# Substitutions in a minibinder directed at a DUF4442 domain-containing protein

The target was a DUF4442 domain-containing protein from Bdellovibrionota, possibly a single domain of it.

Target sequence: MKFAFNLIDKLMKNPTTMNLMALNKVLTVGIAFNAPHGFKIKEISEDNVRISLPNRKLNHNHLGGIHACAMATVGEYCAGMSLLKTFGASKYRLILSDLHVKYTYQGRSDLEGSCSPRQIDQTAVKKVLETDGKYLQKLETQIRDKNGKDVALVTTTWQLKSWDQVKTLS

Starting binder sequence: MSPKHRNYHDQIRNVAEAAEDLAEQDPSQIAIVRGLYDLTMELARGLLAKVGDDGKEDVRQLIAYIESLQVRFIDNSN

Folding the sequences together gives this model.
Amino acid sequence: MKFAFNLIDKLMKNPTTMNLMALNKVLTVGIAFNAPHGFKIKEISEDNVRISLPNRKLNHNHLGGIHACAMATVGEYCAGMSLLKTFGASKYRLILSDLHVKYTYQGRSDLEGSCSPRQIDQTAVKKVLETDGKYLQKLETQIRDKNGKDVALVTTTWQLKSWDQVKTLS
Amino acid sequence: MSPKHRNYHDQIRNVAEAAEDLAEQDPSQIAIVRGLYDLTMELARGLLAKVGDDGKEDVRQLIAYIESLQVRFIDNSN
Repeated sequence: MKFAFNLIDKLMKNPTTMNLMALNKVLTVGIAFNAPHGFKIKEISEDNVRISLPNRKLNHNHLGGIHACAMATVGEYCAGMSLLKTFGASKYRLILSDLHVKYTYQGRSDLEGSCSPRQIDQTAVKKVLETDGKYLQKLETQIRDKNGKDVALVTTTWQLKSWDQVKTLS
Repeated sequence: MSPKHRNYHDQIRNVAEAAEDLAEQDPSQIAIVRGLYDLTMELARGLLAKVGDDGKEDVRQLIAYIESLQVRFIDNSN
């Protein structure tokens, strides 16, 4: 597992189109729940994580629109990747503690989630982890359609702990 | 081959080399390594179809390298 995290970090450090395709393959294999949805990582930078949610049958509700839970999933994924980009894959254990979605428009095209790592105050996270042993990070991810219309807002809260603090034996 | 095609070729090779490193360091990650070799093979074959005659030998050598990694790490680990 440690060596797979190192590969993820290497690919995120230099996020060329090829490296994002490779990262997408690694995470699709590693997160089986995400695999059927066809997510594609479009951008990983200090300013933004963008992941597409394609308009395909497996992502539809019975009315032909994009399923509400597919939107929640790509939103959670964008937020998790923003944390990994900020801290690296191996430094903290990340557990989703809360997921809230406000749906504002019908999803009838390919959708895209966008989450900014700039929401994360790295200094505050490190300081609180040192004193409290855990930190709760809230992140917002905006879901938009192919025309730029806001479709949903995904708010996630993440419990962060240092792997060094939780490890005893693997 | 063009500078764009050379850069693409080199990026494919870099991913295959990273997958080789993972396979050597952690043999339990065979599913990820297989996925990366499948990806790089698909991309290399696509590149072969696009390069001119002056680039085909370089891309064939890249394909042969990826095939050798599949034999060494995937076929022999099954």

All structures and effects on binding were computational predictions, best read as plausible estimates, and none was measured.

## 1. p.Ala18Phe and p.Ala31Tyr

Together, p.Ala18Phe and p.Ala31Tyr were predicted to be very harmful relative to the starting binder, the first template. In binder helix 1, Ala18 had only grazed target Leu7 and Lys10, whereas Phe18 rested against both and reached Leu11. Tyr31 in helix 2, like the alanine, merely brushed target Val29, and binder Leu39 lost target Lys25. The rings may have been too bulky, but their effects could not be separated.

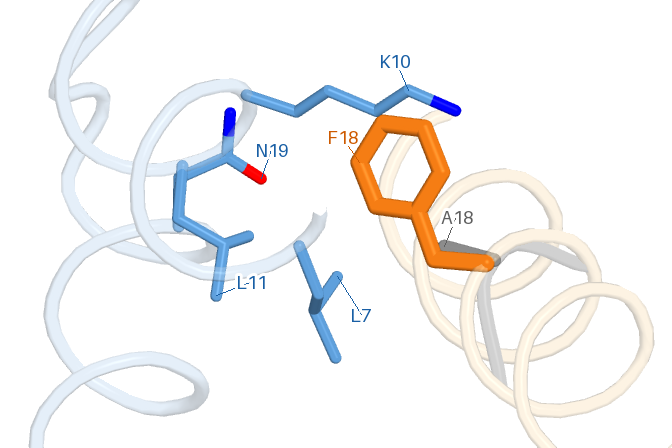
p.Ala18Phe beside target Leu7, Lys10, Leu11 and Asn19, with the old side chain gray, the new one orange and target residues blue. The close-ups each come from a single predicted structure, whose polar contacts are dashed; the text follows the consensus of the predictions, so the two can differ.

## 2. p.Asp26His and p.Leu39Lys

The modelled interface deteriorated sharply with p.Asp26His and p.Leu39Lys, and the candidate could not be placed reliably. In the template, Asp26 in the binder's loop hydrogen-bonded to the target Met1 backbone and lay against Phe3, while Leu39 in helix 2 met target Met21, Ala22 and Lys25. Losing the hydrogen bond, or bringing a positive charge to this largely nonpolar patch, could have been responsible.

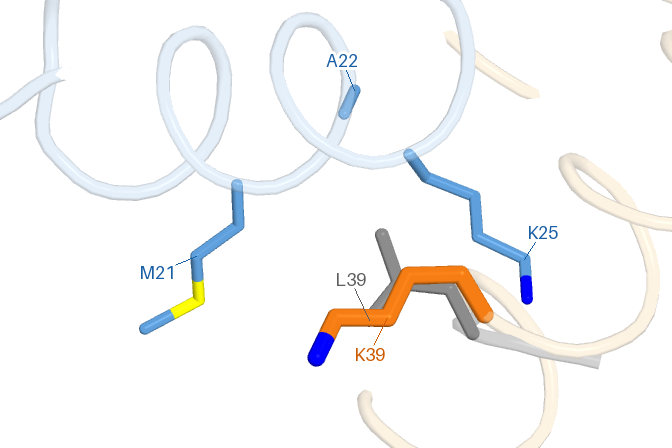
p.Leu39Lys with target Met21, Ala22 and Lys25.

## 3. p.Ile12Ala and p.Ala31Tyr

Combining p.Ile12Ala with p.Ala31Tyr was predicted to do severe harm, leaving no dependable binding mode. Ile12 in binder helix 1 had covered target Met18, which alanine was probably too short to do. However, tyrosine again replaced the small residue near target Val29, so either substitution might have been the cause.

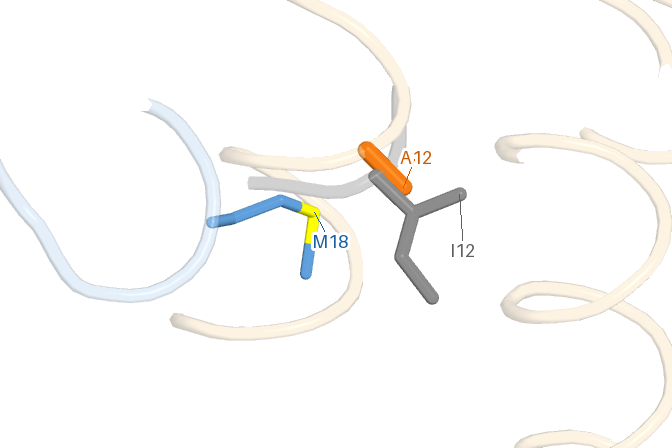
p.Ile12Ala with target Met18.

## 4. p.Gly35Ala

The substitution p.Gly35Ala was predicted to be harmful. Gly35 in binder helix 2 had skimmed target Lys25; alanine instead skimmed Val29, and neighbouring binder Leu36 lost Lys25. Although alanine generally stabilizes helices, its methyl group may have hindered a close approach to the target here.

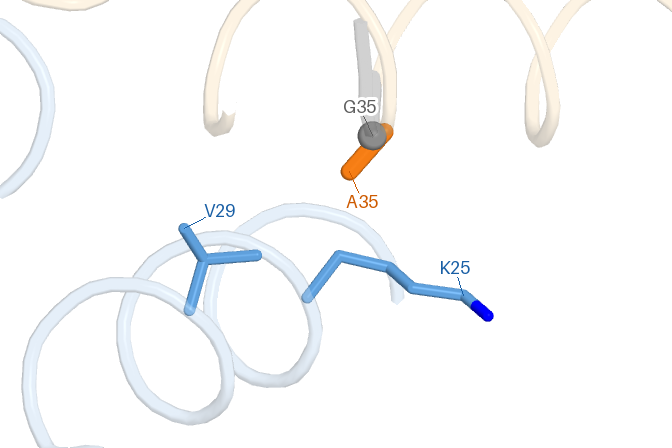
p.Gly35Ala with target Lys25 and Val29.

## 5. p.Leu22Lys and p.Asp26Met

With p.Leu22Lys and p.Asp26Met, the modelled interface deteriorated greatly and the binder's position became uncertain. Leu22 in helix 1 and Asp26 in the loop had both adjoined target Phe3. Lysine brought charge toward that ring, and methionine lacked the carboxylate suited to hydrogen bonding with the target Met1 backbone; either could have loosened this end.

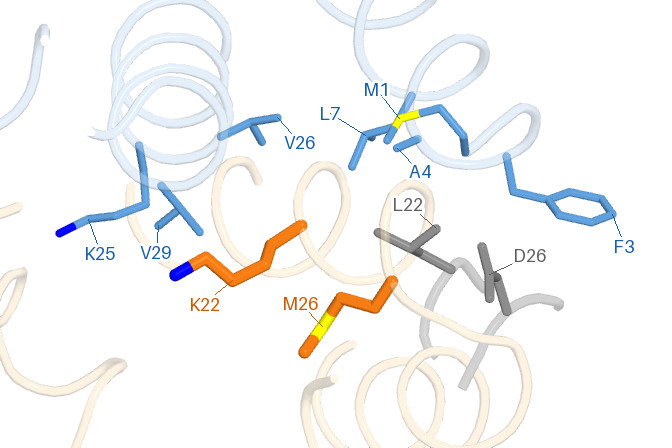
p.Leu22Lys and p.Asp26Met, overlaid on the template's pose, with target Met1, Phe3, Ala4, Leu7, Lys25, Val26 and Val29.

## 6. p.Ile32Val

Though conservative, p.Ile32Val was predicted to be very harmful. Both side chains, in binder helix 2, sat against target Val26 and Val29, so the contacts did not explain the loss. The shorter valine perhaps filled this hydrophobic space less completely.

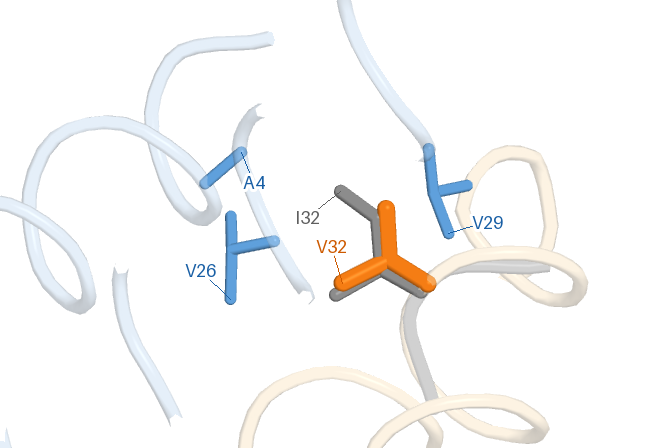
p.Ile32Val with target Ala4, Val26 and Val29.

## 7. p.Leu22Ala and p.Gly35Tyr

The pair p.Leu22Ala and p.Gly35Tyr caused a steep deterioration of the modelled interface, and no trustworthy arrangement emerged. Alanine removed most of the side chain that had met target Phe3. Tyrosine added a ring near target Lys25, where even alanine had been unfavorable, making crowding a plausible contributor.

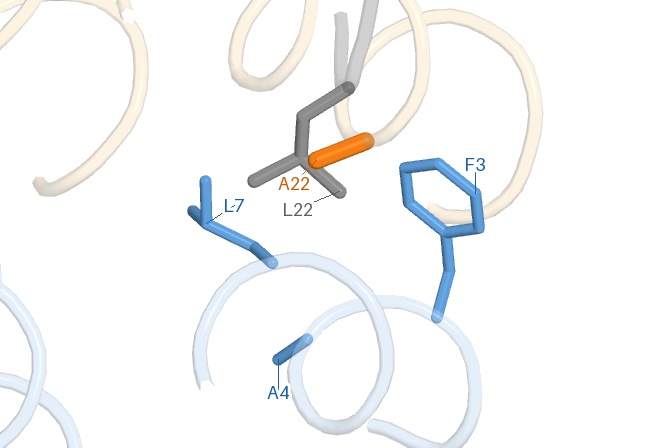
p.Leu22Ala with target Phe3, Ala4 and Leu7.

## 8. p.Ile12Tyr

A large deterioration of the modelled interface followed p.Ile12Tyr. Tyrosine kept isoleucine's contact with target Met18, which binder Val15 now also reached. However, binder Tyr8 lost Met18, Asp26 lost target Phe3, and Leu39 lost target Lys25. These scattered changes suggested that the larger ring had shifted the binder's seating.

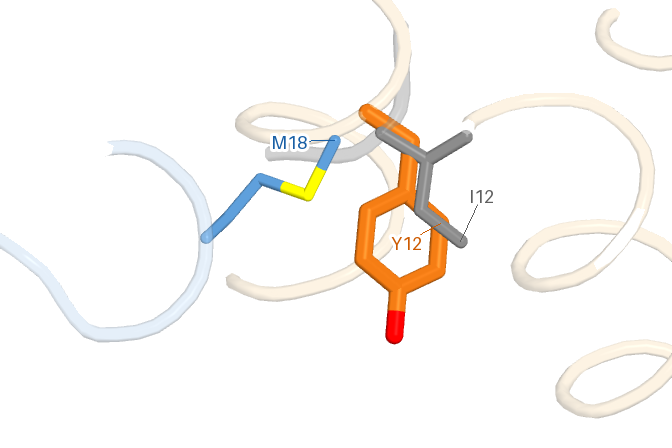
p.Ile12Tyr with target Met18.

## 9. p.Glu17Gln and p.Ala18Leu

Together, p.Glu17Gln and p.Ala18Leu were predicted to be helpful. Position 17 in binder helix 1 lost a negative charge but had no persistent target contact either way. Leu18 settled against target Leu7, which alanine had only grazed. This hydrophobic pairing offered a plausible explanation, although neither substitution was tested alone. Both were carried forward in the new template.

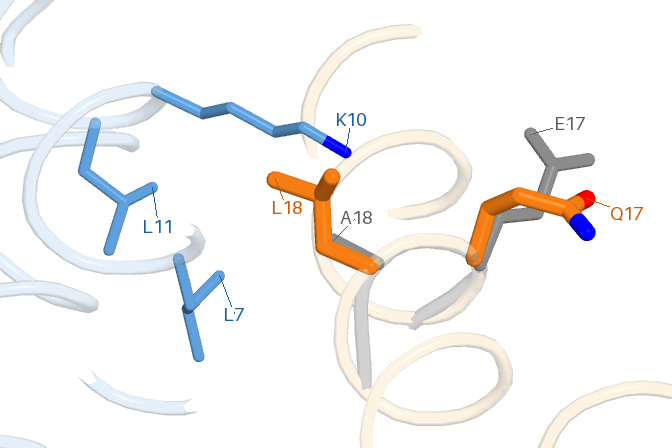
p.Ala18Leu and p.Glu17Gln with target Leu7, Lys10 and Leu11.

## 10. p.Val15Leu and p.Leu43Asn

Against the new template, p.Val15Leu with p.Leu43Asn was predicted to be harmful. Leu15 in binder helix 1 retained valine's contact with target Ala22, while Asn43 in helix 2 kept target Met18 but gave up Met21. Binder Gln11 gained packing against target Thr16 and a hydrogen bond to the Met18 backbone, and binder Leu39 reached Met18, but Leu36 lost target Lys25. These mixed changes did not identify the responsible substitution.

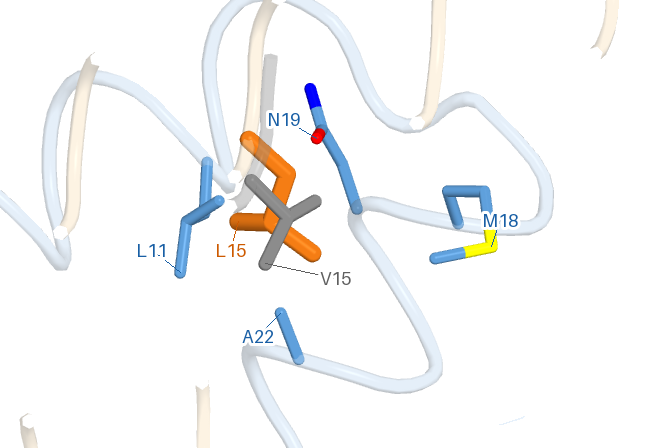
p.Val15Leu with target Leu11, Met18, Asn19 and Ala22.

## 11. p.Leu22Trp and p.Gly35Asp

Introducing p.Leu22Trp and p.Gly35Asp was predicted to be highly harmful, and the candidate found no convincing placement. Tryptophan may have been too large for leucine's place beside target Phe3. Aspartate could in principle have paired with target Lys25, but it also added bulk where glycine had allowed a close approach.

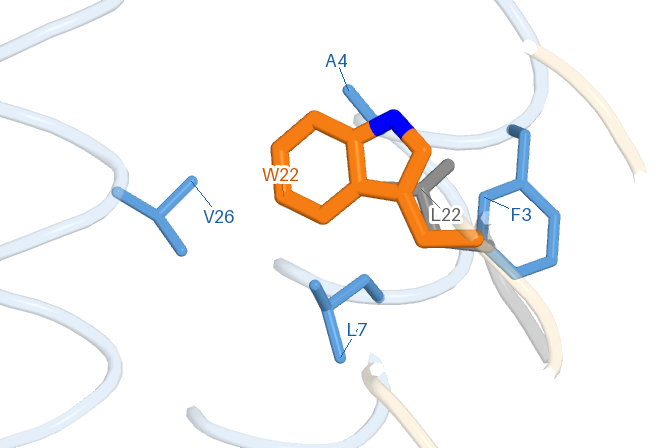
p.Leu22Trp with target Phe3, Ala4, Leu7 and Val26.

## 12. p.Gln11Lys

The modelled interface deteriorated with p.Gln11Lys, and the binder docked differently. Gln11 in helix 1 had hydrogen-bonded to target Thr16 and leaned on Met18, whereas Lys11 made only glancing contact with target Thr28, Val29 and Ala35. Glutamine's neutral amide, which can both donate and accept hydrogen bonds, may have helped fix the original orientation.

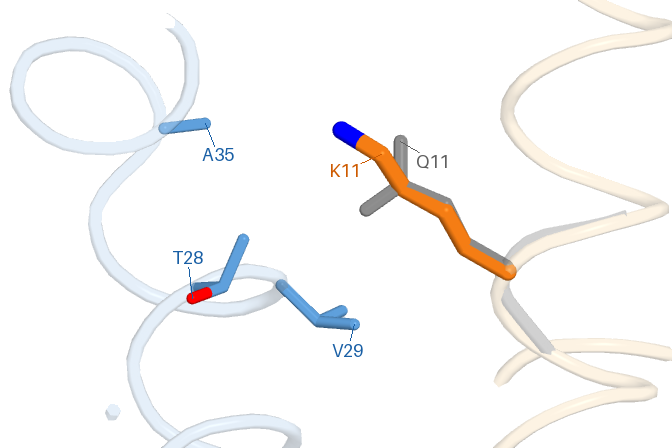
p.Gln11Lys, with the old binder overlaid on the new pose, near target Thr28, Val29 and Ala35.

## 13. p.Ala31Ile

The candidate carrying p.Ala31Ile was predicted to suffer harm from it. Isoleucine turned alanine's marginal contact with target Val29 into firm packing, so the contacts gave no explanation. Together with the tyrosine candidates, this suggested that binder position 31 suited a small residue.

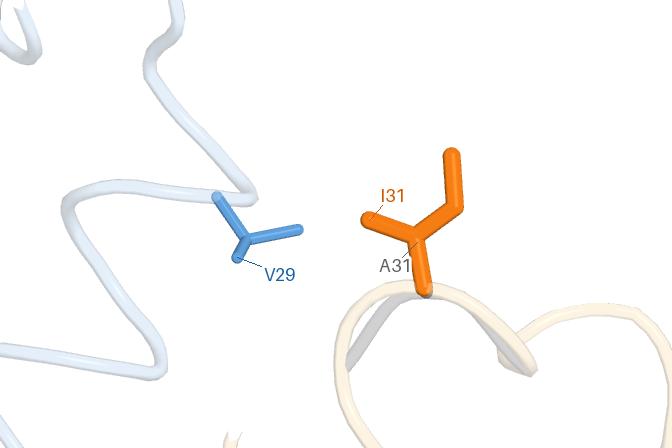
p.Ala31Ile with target Val29.

## 14. p.Pro3Ala and p.Gln25Lys

The substitutions p.Pro3Ala and p.Gln25Lys were predicted to be harmless but brought no clear gain, and were not retained. Position 3, early in binder helix 1, made no lasting target contact with either residue. At the helix's other end, Lys25 lay against target Phe3 as glutamine had, presumably through its methylene groups.

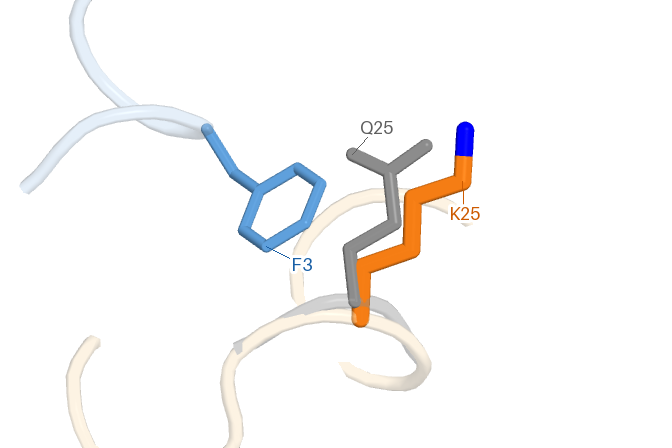
p.Gln25Lys with target Phe3.

## 15. p.Leu22Ile and p.Leu39Asn

Severe harm was predicted for p.Leu22Ile with p.Leu39Asn, and the binding geometry was left unresolved. Isoleucine preserved hydrophobicity beside target Phe3 but changed the branching. Asparagine replaced the leucine facing target Met21, Ala22 and Lys25 with a polar amide. The latter seemed the more disruptive chemistry, but their contributions were not separated.

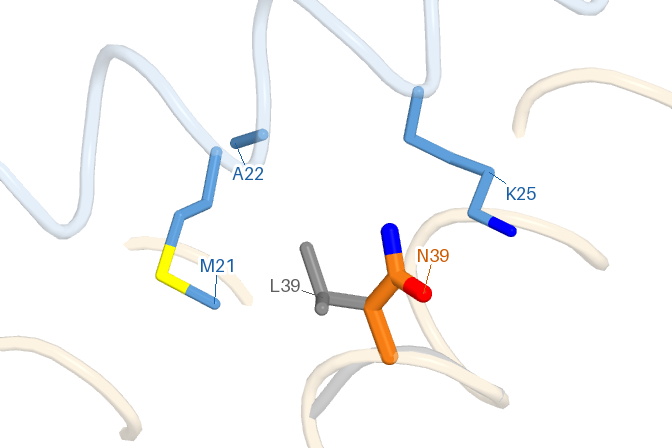
p.Leu39Asn, overlaid on the template's pose, with target Met21, Ala22 and Lys25.

## 16. p.Leu43Asn

The modelled interface improved with p.Leu43Asn alone. Asn43 again kept target Met18 and relinquished Met21. Binder Gln11 exchanged its hydrogen bond to target Thr16 for packing against that residue and hydrogen bonds to the backbone of Thr17 and Met18. Asparagine may therefore have helped indirectly, by letting Gln11 settle differently. The comparison also implicated p.Val15Leu in the harm predicted for candidate 10, perhaps through crowding at target Ala22. This candidate became the template.

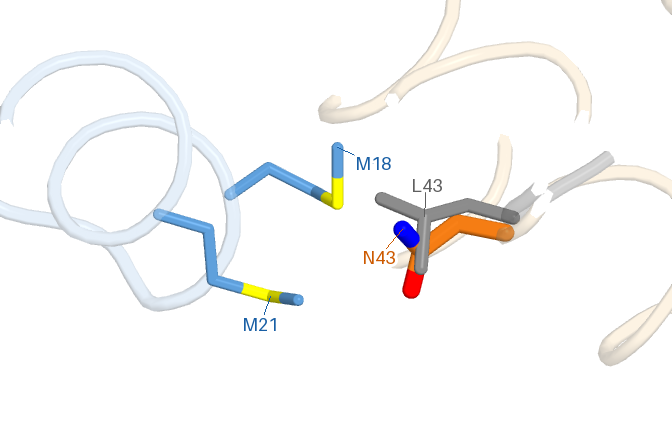
p.Leu43Asn with target Met18 and Met21.

## 17. p.Leu36Phe

With p.Leu36Phe, the modelled interface deteriorated. Leu36 in binder helix 2 had nestled among target Ala22, Lys25 and Val26; phenylalanine kept Ala22 and Val26 but traded Lys25 for Leu7. Binder Ala31 closed on target Val29, while Leu22 lost target Phe3 and Asp26 lost its hydrogen bond to Met1. The ring may have pried this end of the interface apart.

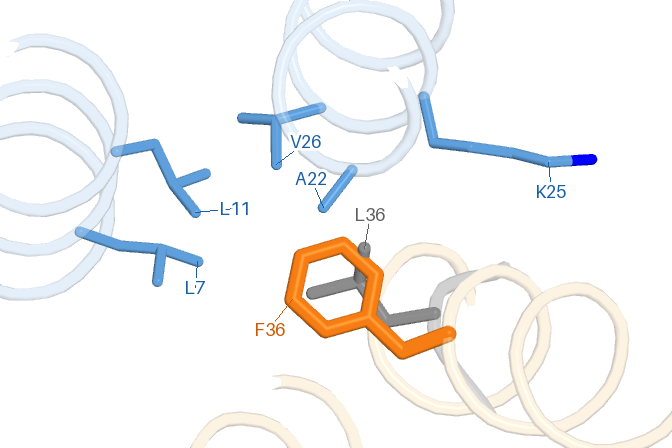
p.Leu36Phe with target Leu7, Leu11, Ala22, Lys25 and Val26.

## Final design and target preferences

Candidate 16, carrying p.Glu17Gln, p.Ala18Leu and p.Leu43Asn, was the best overall. Its interface was modelled with confidence and was much improved over the start.

Final binder sequence: MSPKHRNYHDQIRNVAQLAEDLAEQDPSQIAIVRGLYDLTMENARGLLAKVGDDGKEDVRQLIAYIESLQVRFIDNSN

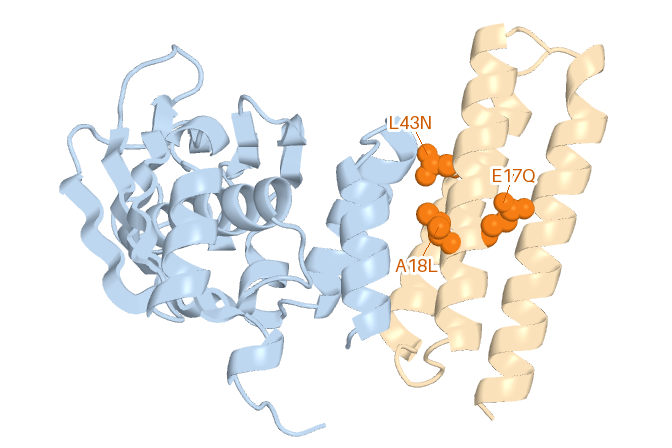
The whole final complex, with the target pale blue, the binder pale orange and the substituted side chains as orange spheres.

The predictions favored closely fitted aliphatic side chains against the target's helices: binder Ile12 on Met18, Val15 on Met18 and Ala22, Ile32 on Val26 and Val29, and Leu36 on Ala22, Lys25 and Val26. Leucines at binder positions 18, 22 and 39 faced target Leu7, Phe3 and the Met18/Met21/Ala22 patch, respectively, although these positions were varied only in pairs of substitutions.

Polar residues were favored at the ends: binder Gln11 bonding to the backbone of target Thr17 and Met18, Asn43 beside Met18 along with Tyr8, and probably Asp26 bonding to the Met1 backbone. Binder position 25 tolerated glutamine or lysine.

The predictions argued against enlarging binder Gly35, Ala31 or Val15, shortening Ile32, placing aromatic rings at 12 or 36, or putting lysine at 11, and more tentatively against polar residues at 22 and 39. Added bulk was often unfavorable even when it created new contacts.